# Side-chain replacements in a minibinder against UPF0102 protein D6702_04340

The binder covers a patch of UPF0102 protein D6702_04340, from a Planctomycetota bacterium, where a strand near the end of the chain lies beside a helix. All structures and binding changes described here are computed from predicted interfaces, and none is measured.

Target sequence: MRDPRSGRRAEAFVARWLADTGWRLLARNLRTPYGEIDLLAVDPGGELVVVEVKARHPLSWLREEDALRPRQRARLGRALEWAAARRRWQGAMRVDLAAVELEGGRPRALAWFEDVETPAE

Starting 64-residue binder: GKEEEEYKVEGVKPEEVNKVLEEIKEKAKKELGKAKVTLKVIKLEYDPETGDPKVTLIVKVRKV

Predicted complex (target, then binder):
């Protein structure tokens, strides 16, 4: 069972990171027909981004590229398309994963994976 | 030519993280030309005596 407080702490940490690094946060916990989007934002370069946030326990600091399974990626892609359509978005868009390592409930690390499996197609 | 590079910087003060990230981007531009960041790891460590935070940055880039 995942601790709901860990998930919310991880999301808050990422949201603060976005604010501190020049992103424009558009929505948190946005409901869509394809599930919930944790964070929807525009990055500093003007790209619309769905950010999936996952909290992790300590000592699991490598091999994070597998954190976004194919089924989850497909769901988030559909949710992104839905959100983009509602905003009449015409620009680039992607799905990112932000993995937050927690130790004793505190963020210890943030691993940011950009949607590397999609852009080269 | 190289298609990917990884950069690691240890002992970064939290307030200097963005400065160091920009320095890494400039180095990547010199080594790869146009490049896109594909992974950023920001690992927080705390001095056991003072509690002062320090950051290890690991940045992967791919040639565009």
């Amino acid at each position: 069972m995942r601790d709901p407080r860990s998930g919310r702490r991880a999301e808050a940490f990422v949201a603060r990171w976005l604010a501190d690094t020049g992103w424009r946060l558009l929505a948190r916990n946005l409901r869509t027909p394809y599930g919930e989007i944790d964070l929807l934002a525009v990055d500093p370069g003007g790209e619309l981004v769905v950010v999936e946030v996952k909290a992790r326990h300590p000592l699991s600091w490598l091999r994070e590229e597998d954190a976004l399974r194919p089924r989850q990626r497909a769901r988030l892609g559909r949710a992104l398309e839905w959100a983009a359509a509602r905003r009449r978005w015409q620009g680039a868009m992607r799905v990112d994963l932000a993995a937050v390592e927690l130790e004793g409930g505190r963020p210890r690390a943030l691993a940011w994976f950009e949607d590397v499996e999609t852009p080269a197609e | 030519g190289k298609e990917e590079e990884e950069y690691k910087v240890e002992g970064v003060k939290p307030e200097e993280v963005n400065k160091v990230l920009e320095e890494i981007k400039e180095k990547a531009k010199k080594e790869l030309g146009k490049a896109k960041v594909t992974l950023k790891v920001i690992k927080l460590e705390y001095d056991p005596e003072t509690g002062d935070p320090k950051v290890t940055l690991i940045v992967k880039v791919r040639k565009v």

The binder's second strand pairs with the target's strand through backbone hydrogen bonds, from binder K40, I42 and L44 to target W112, L110 and R108. Each trial alters the working design, the best so far, and is compared with it. Replacements are always in the binder.

## Trial 1: I42N, L44Q

With I42N and L44Q, predicted binding comes out weaker than for the starting design. Binder I42 lies against target W17 and L110, and binder L44 against target R108. The variant cannot be placed reliably, perhaps because polar amides suit these nonpolar contacts poorly.

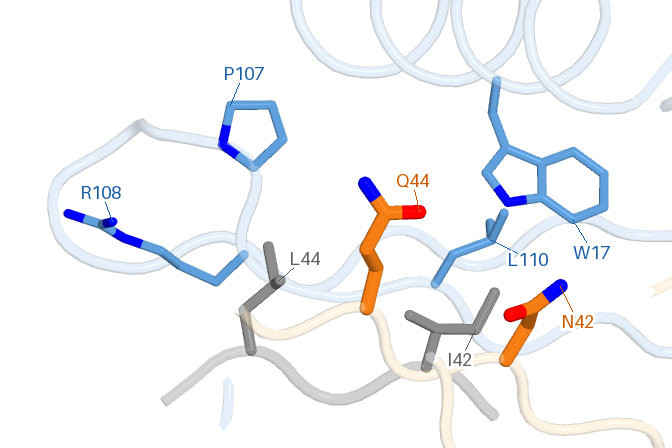
I42N and L44Q near target W17, P107, R108 and L110, with old side chains gray, new ones orange and target residues blue. The close-ups each come from a single predicted structure, whose polar contacts are dashed; the text goes by what most predictions agree on, which may be fewer bonds.

## Trial 2: P14I, K40M

Per the model, P14I with K40M probably enhances recognition of the target greatly. In the binder's helix, P14 has no lasting contact, whereas isoleucine reaches target D20. Binder M40 keeps the backbone bond to target W112 and adds side-chain contact, as suits a flexible, nonpolar chain beside an aromatic ring. Either may contribute, and both enter the working design.

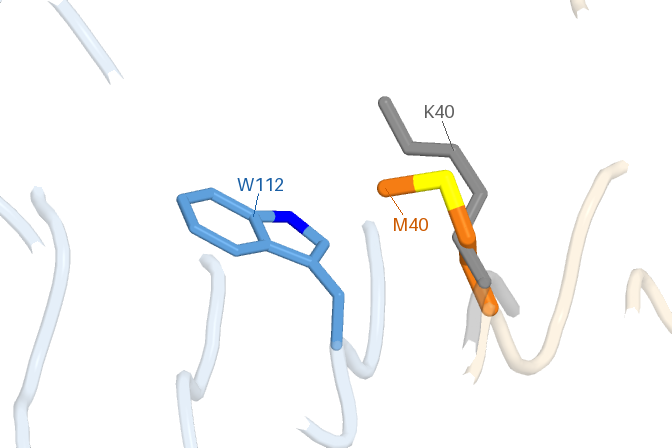
K40M beside target W112.

## Trial 3: K36H, T38E, K43E, K60M

Given K36H, T38E, K43E and K60M, the model would expect essentially unaltered binding. The binder's loop loses the salt bridge from K36 to target D115, which suggests that this pairing is dispensable. Binder positions 38 and 43 only graze the target before and after, and 60 stays clear. The working design is unchanged.

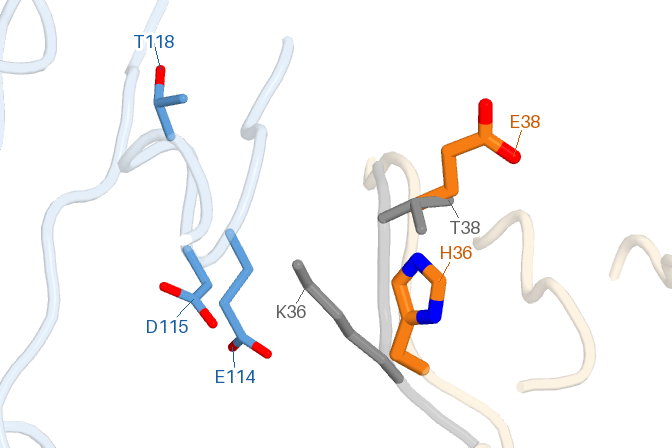
T38E and K36H near target E114, D115 and T118.

## Trial 4: K36Q, V37G, L39K

The K36Q, V37G, L39K variant is predicted to bind less well and is dropped. Binder K39 still meets target F113, but brings a charge to a ring that leucine had covered. Binder Q36 loses the salt bridge to target D115, and glycine may loosen the loop. New contacts elsewhere, including binder K25 with target E114, do not compensate.

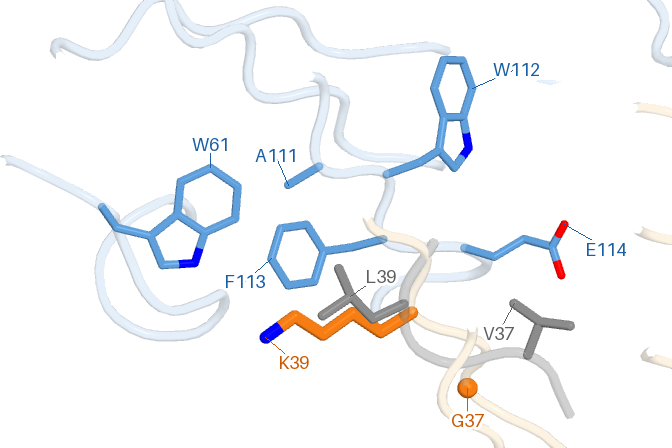
L39K and V37G near target W61, A111, W112, F113 and E114.

## Trial 5: V37R, L39E, I42L, K60R

With V37R, L39E, I42L and K60R, modelled binding comes out weaker. Binder L42 retains the contacts with target W17 and L110, and binder R37 gains a hydrogen bond to the backbone of target T118. However, binder E39 puts a charge against target F113, and binder R60 approaches the like-charged target R63, either of which could be costly.

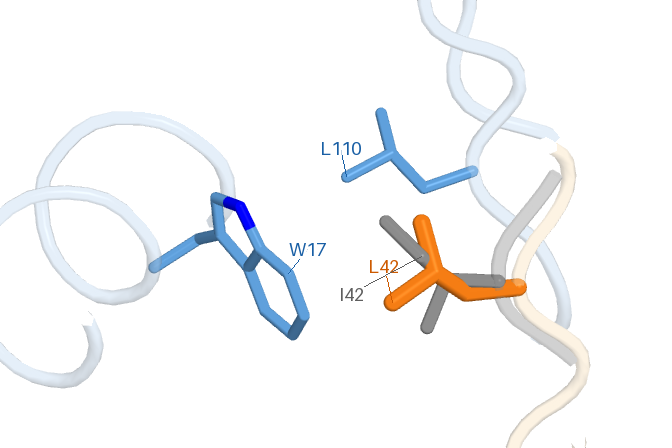
I42L beside target W17 and L110.

## Trial 6: I14L, M40V, L44S

Per the model, the combination of I14L, M40V and L44S probably impairs recognition. Binder L14 touches target W17 as well as D20, but the strand loses its grip. Binder V40 gives up target W112, and binder S44 leaves target F13 and only brushes R108. Both backbone bonds go too, suggesting that these side chains help hold the strands together.

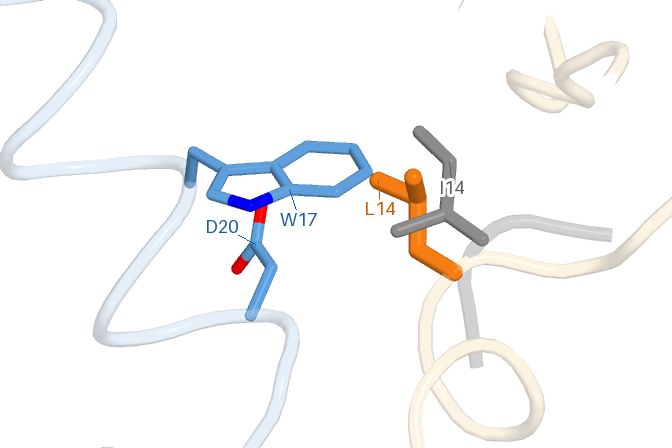
I14L beside target W17 and D20.

## Trial 7: L39F, L44Y

Given L39F and L44Y, the model would expect diminished binding. Binder F39 still meets target F113, while binder Y44 keeps leucine's contacts and adds target P107. Elsewhere, binder N18 loses a hydrogen bond to target T21. The contacts do not clearly explain the decline, though rigid rings may fit less well than leucine.

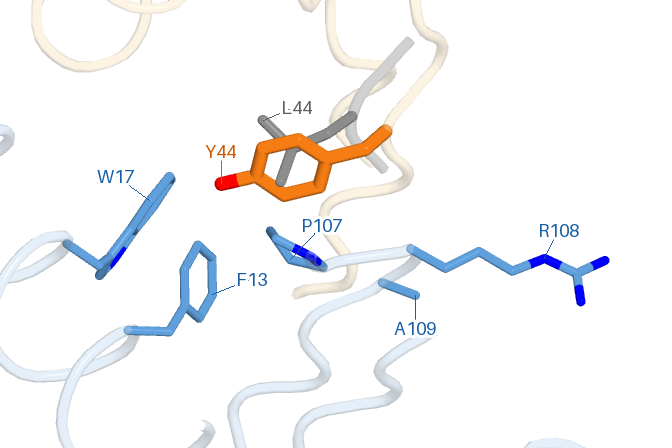
L44Y near target F13, W17, P107, R108 and A109.

## Trial 8: N18W, L39F, M40W

The N18W, L39F, M40W variant binds less well in the prediction and is set aside. Each ring reaches further: binder W18 to target W23 and P44, binder F39 to target L62, and binder W40 to target W17 and E114. Yet binder L44 no longer nestles against target R108, and binder K36 loses its salt bridge. The added bulk may disturb the fit elsewhere.

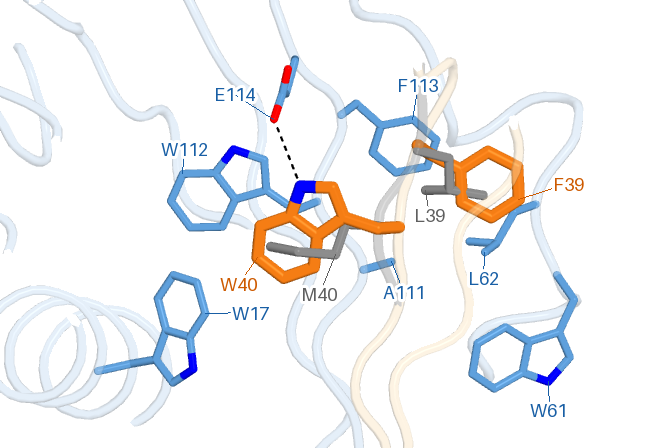
M40W and L39F near target W17, L62, W112, F113 and E114.

## Trial 9: N18I, I42S, L44G, Y46M

With N18I, I42S, L44G and Y46M, predicted binding comes out far weaker, and no dependable arrangement of the complex emerges. Serine and glycine strip away the nonpolar side chains that cover target W17, L110 and F13, a plausible cause. Isoleucine also replaces the binder asparagine that bonds to target T21.

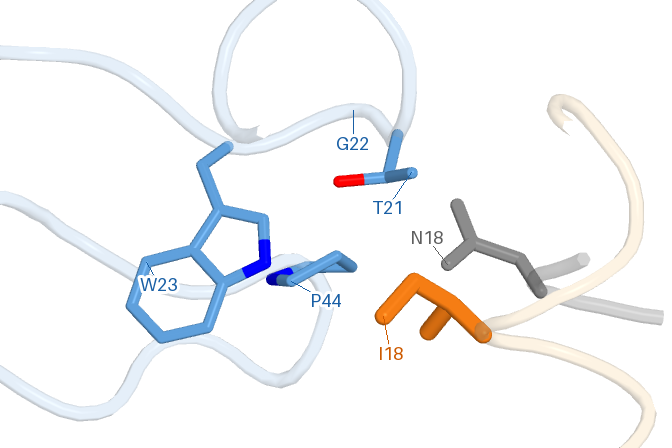
N18I near target T21, G22, W23 and P44.

## Trial 10: V37F, L44H

Per the model, V37F with L44H probably impairs recognition. Binder F37 skims target E114, just as valine does. Binder H44 loses target F13 and the backbone bond to target R108, so the more polar ring seems a poor substitute for leucine. The binder's salt bridge to target D115 also disappears.

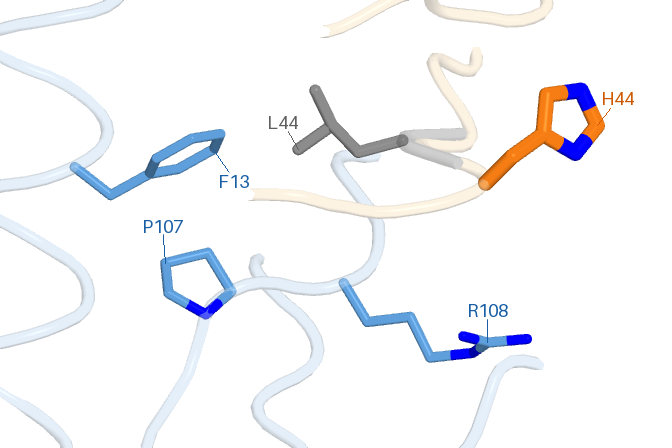
L44H near target F13, P107 and R108.

## Trial 11: E15S, K27E, I42V

Given E15S, K27E and I42V, the model would expect improved binding. Binder V42, smaller but still well suited to a strand, keeps the contacts with target W17 and L110. Binder S15 lightly touches target D20, and removing glutamate may relieve repulsion there, while binder E27 stays off the interface. Binder N18 gains target P44, and binder L44 gains target A109. No replacement is isolated, and all three join the working design.

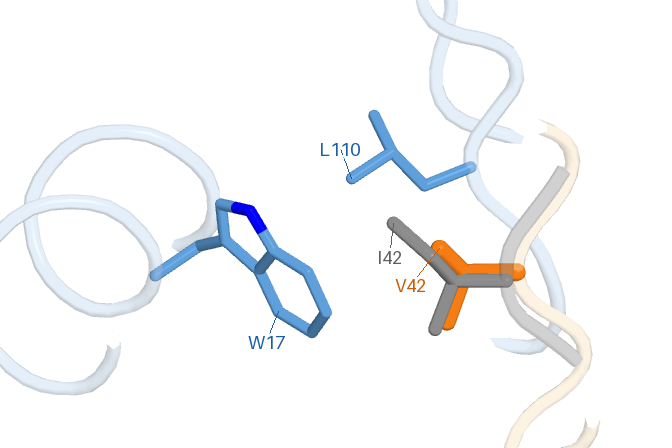
I42V beside target W17 and L110.

## Trial 12: I14P, N18H, V41I

The I14P, N18H, V41I variant is a predicted loss in binding and is discarded. Binder I14 rests against target W17 and D20, whereas proline makes only glancing contact, a likely source of the decline. Binder H18 preserves the contact with target P44, and binder position 41 remains marginal.

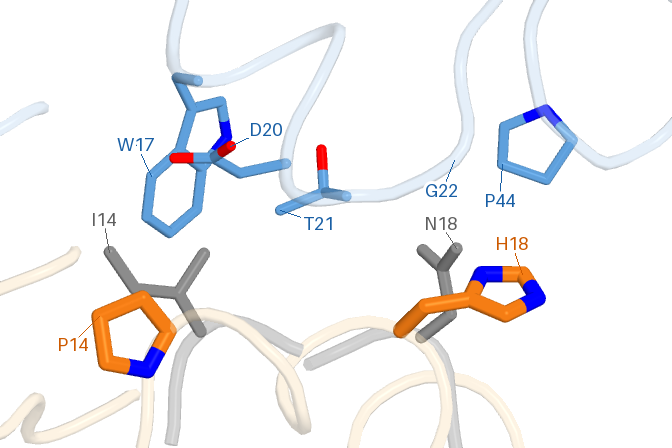
I14P and N18H near target W17, D20, T21 and P44.

## Trial 13: V17P, K36S, M40Y

With V17P, K36S and M40Y, computed binding comes out much weaker. Binder P17 keeps target W17 but loses T21, and proline may distort the binder's helix. Binder Y40 retains target W112 and adds a hydrogen bond to target W17, while binder S36 leaves target D115. The binder as a whole shifts position.

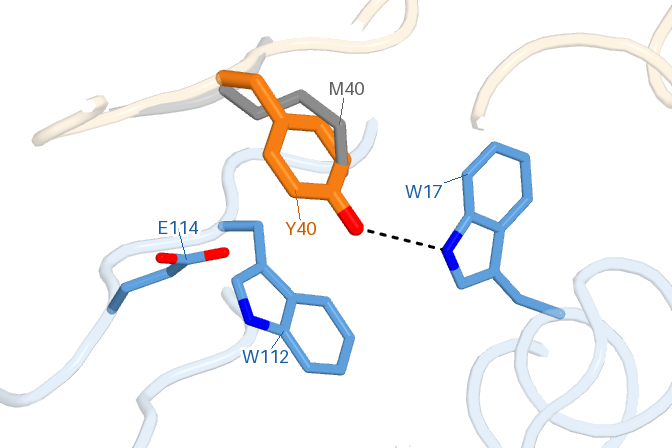
M40Y near target W17, W112 and E114.

## Trial 14: L39A, L44E

Per the model, L39A with L44E probably impairs recognition severely. Binder A39 still touches target F113 but no longer L62. Binder E44 keeps its backbone bond yet loses side-chain contact with target F13, R108 and A109, and binder Y46 also comes away. Backbone pairing appears insufficient without the nonpolar cover of these leucines.

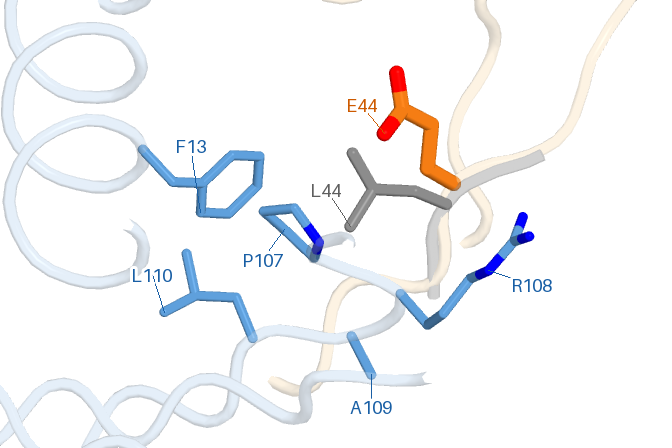
L44E near target F13, P107, R108, A109 and L110.

## Trial 15: I14L, N18L, V42F, Y46F

Given I14L, N18L, V42F and Y46F, the model would expect greatly diminished binding. Binder F42 keeps valine's partners but may crowd them. Binder F46 loses both target R106 and the hydrogen bond to the backbone of target P107. In the binder's helix, L14 loses target D20, and L18 trades target P44 for T21.

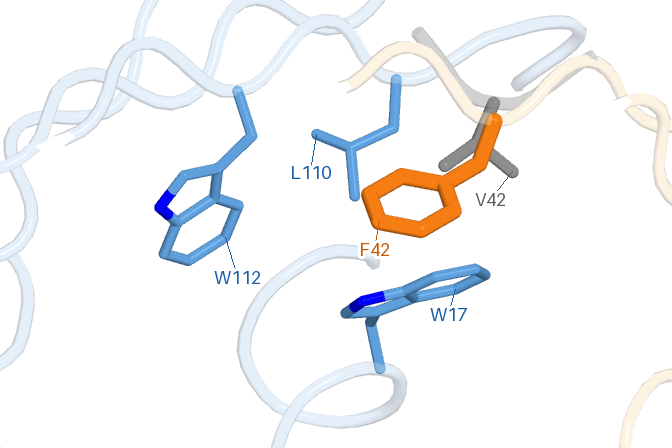
V42F near target W17, L110 and W112.

## Trial 16: M40R, V42A

The M40R, V42A variant is predicted to bind far less well and is not kept. Binder R40 leaves target W112, and binder A42, probably too small for its site, leaves target W17 and L110. Both backbone bonds vanish, the binder moves, and its L39 loses target F113.

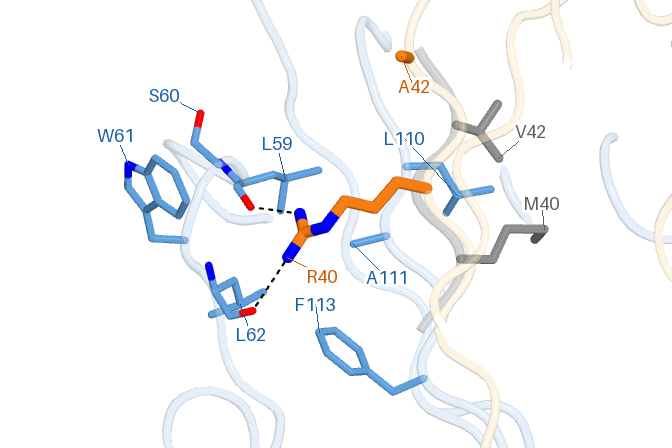
M40R and V42A near target S60, W61, L110, A111 and F113.

## Trial 17: I14P, S15P, T38I

With I14P, S15P and T38I, predicted binding comes out far weaker. Neither proline holds a contact, so the grip of binder I14 on target W17 and D20 is gone. Consecutive prolines may also reshape the start of the binder's helix. Binder I38, like threonine, only skirts the target.

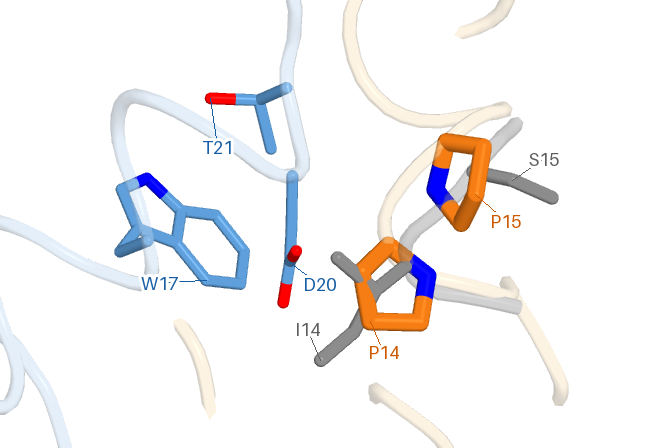
I14P and S15P near target W17, D20 and T21.

## Trial 18: V17I, N18L, V37I

Per the model, the set V17I, N18L and V37I probably impairs recognition. Binder I17 loses target T21, binder L18 moves from target P44 to T21, and binder I14 loses target W17. Binder position 37 stays peripheral. Larger nonpolar side chains may seat the helix less well.

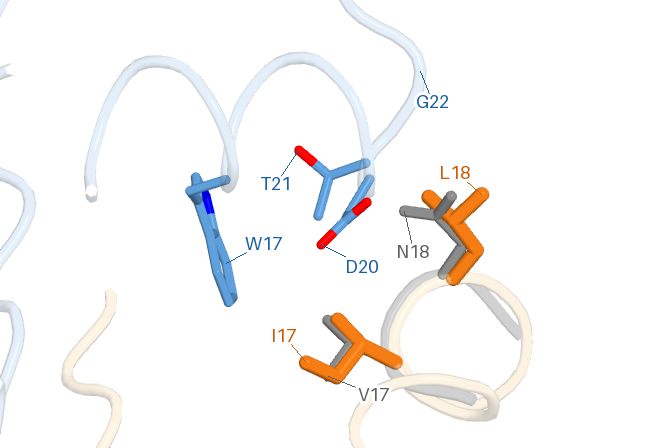
N18L and V17I near target W17, D20, T21 and G22, with the old binder laid onto the new pose.

## Trial 19: N18H, T38P, V41T, K43L

Given N18H, T38P, V41T and K43L, the model would expect improved binding. Binder P38 forms a backbone hydrogen bond with target E114, perhaps because proline steadies the loop. Binder H18 keeps target P44, and binder T41 and L43 remain marginal. Binder L44 gains target P107, and binder R62 forms a salt bridge with target E64 while the bridge to target D115 is lost. All four are carried forward, with the credit undivided.

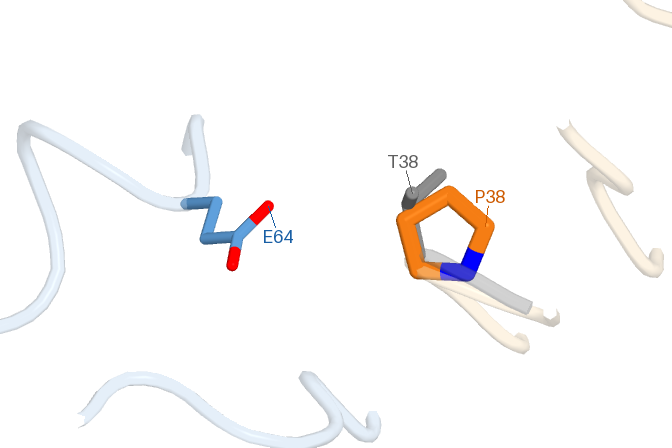
T38P, shown with target E64.

## The final design

The best design combines trials 2, 11 and 19, and is predicted to bind far better than the start, through a confidently modelled interface.

Final sequence: GKEEEEYKVEGVKISEVHKVLEEIKEEAKKELGKAKVPLMTVLLEYDPETGDPKVTLIVKVRKV

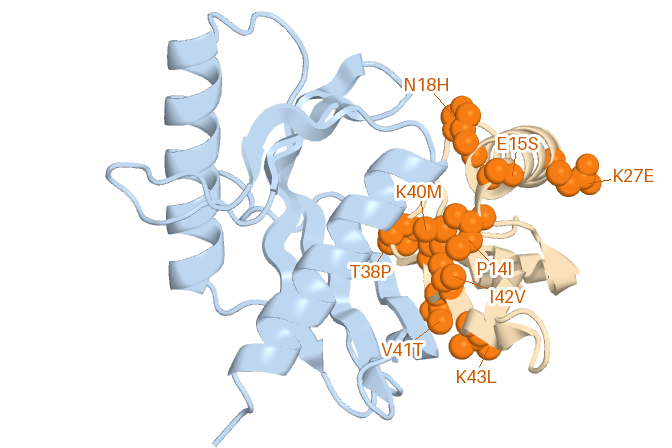
The final complex, with the target pale blue, the binder pale orange and side chains that differ from the start as orange spheres.

## What the target wants

The predictions favor a binder strand paired with target R108, L110 and W112 and carrying medium-sized nonpolar side chains. These are L39 against target F113, M40 against target W112, V42 against target W17 and L110, and L44 against target F13 and P107 to A109. At the flanks, binder P38 bonds to target E114, and binder Y46 meets target R106 and P107. On the binder's helix, they favor the branched I14 and V17 over target W17, D20 and T21, with histidine or asparagine at 18 beside target P44.

Most replacements are tested in groups, so individual preferences remain inferences. The predictions disfavor charged, polar, very small or aromatic substitutes at binder 39, 42 and 44, and any tested departure from methionine at 40. They also disfavor proline at 14 or 17, and added bulk merely to gain contacts. The salt bridge to target D115 appears optional.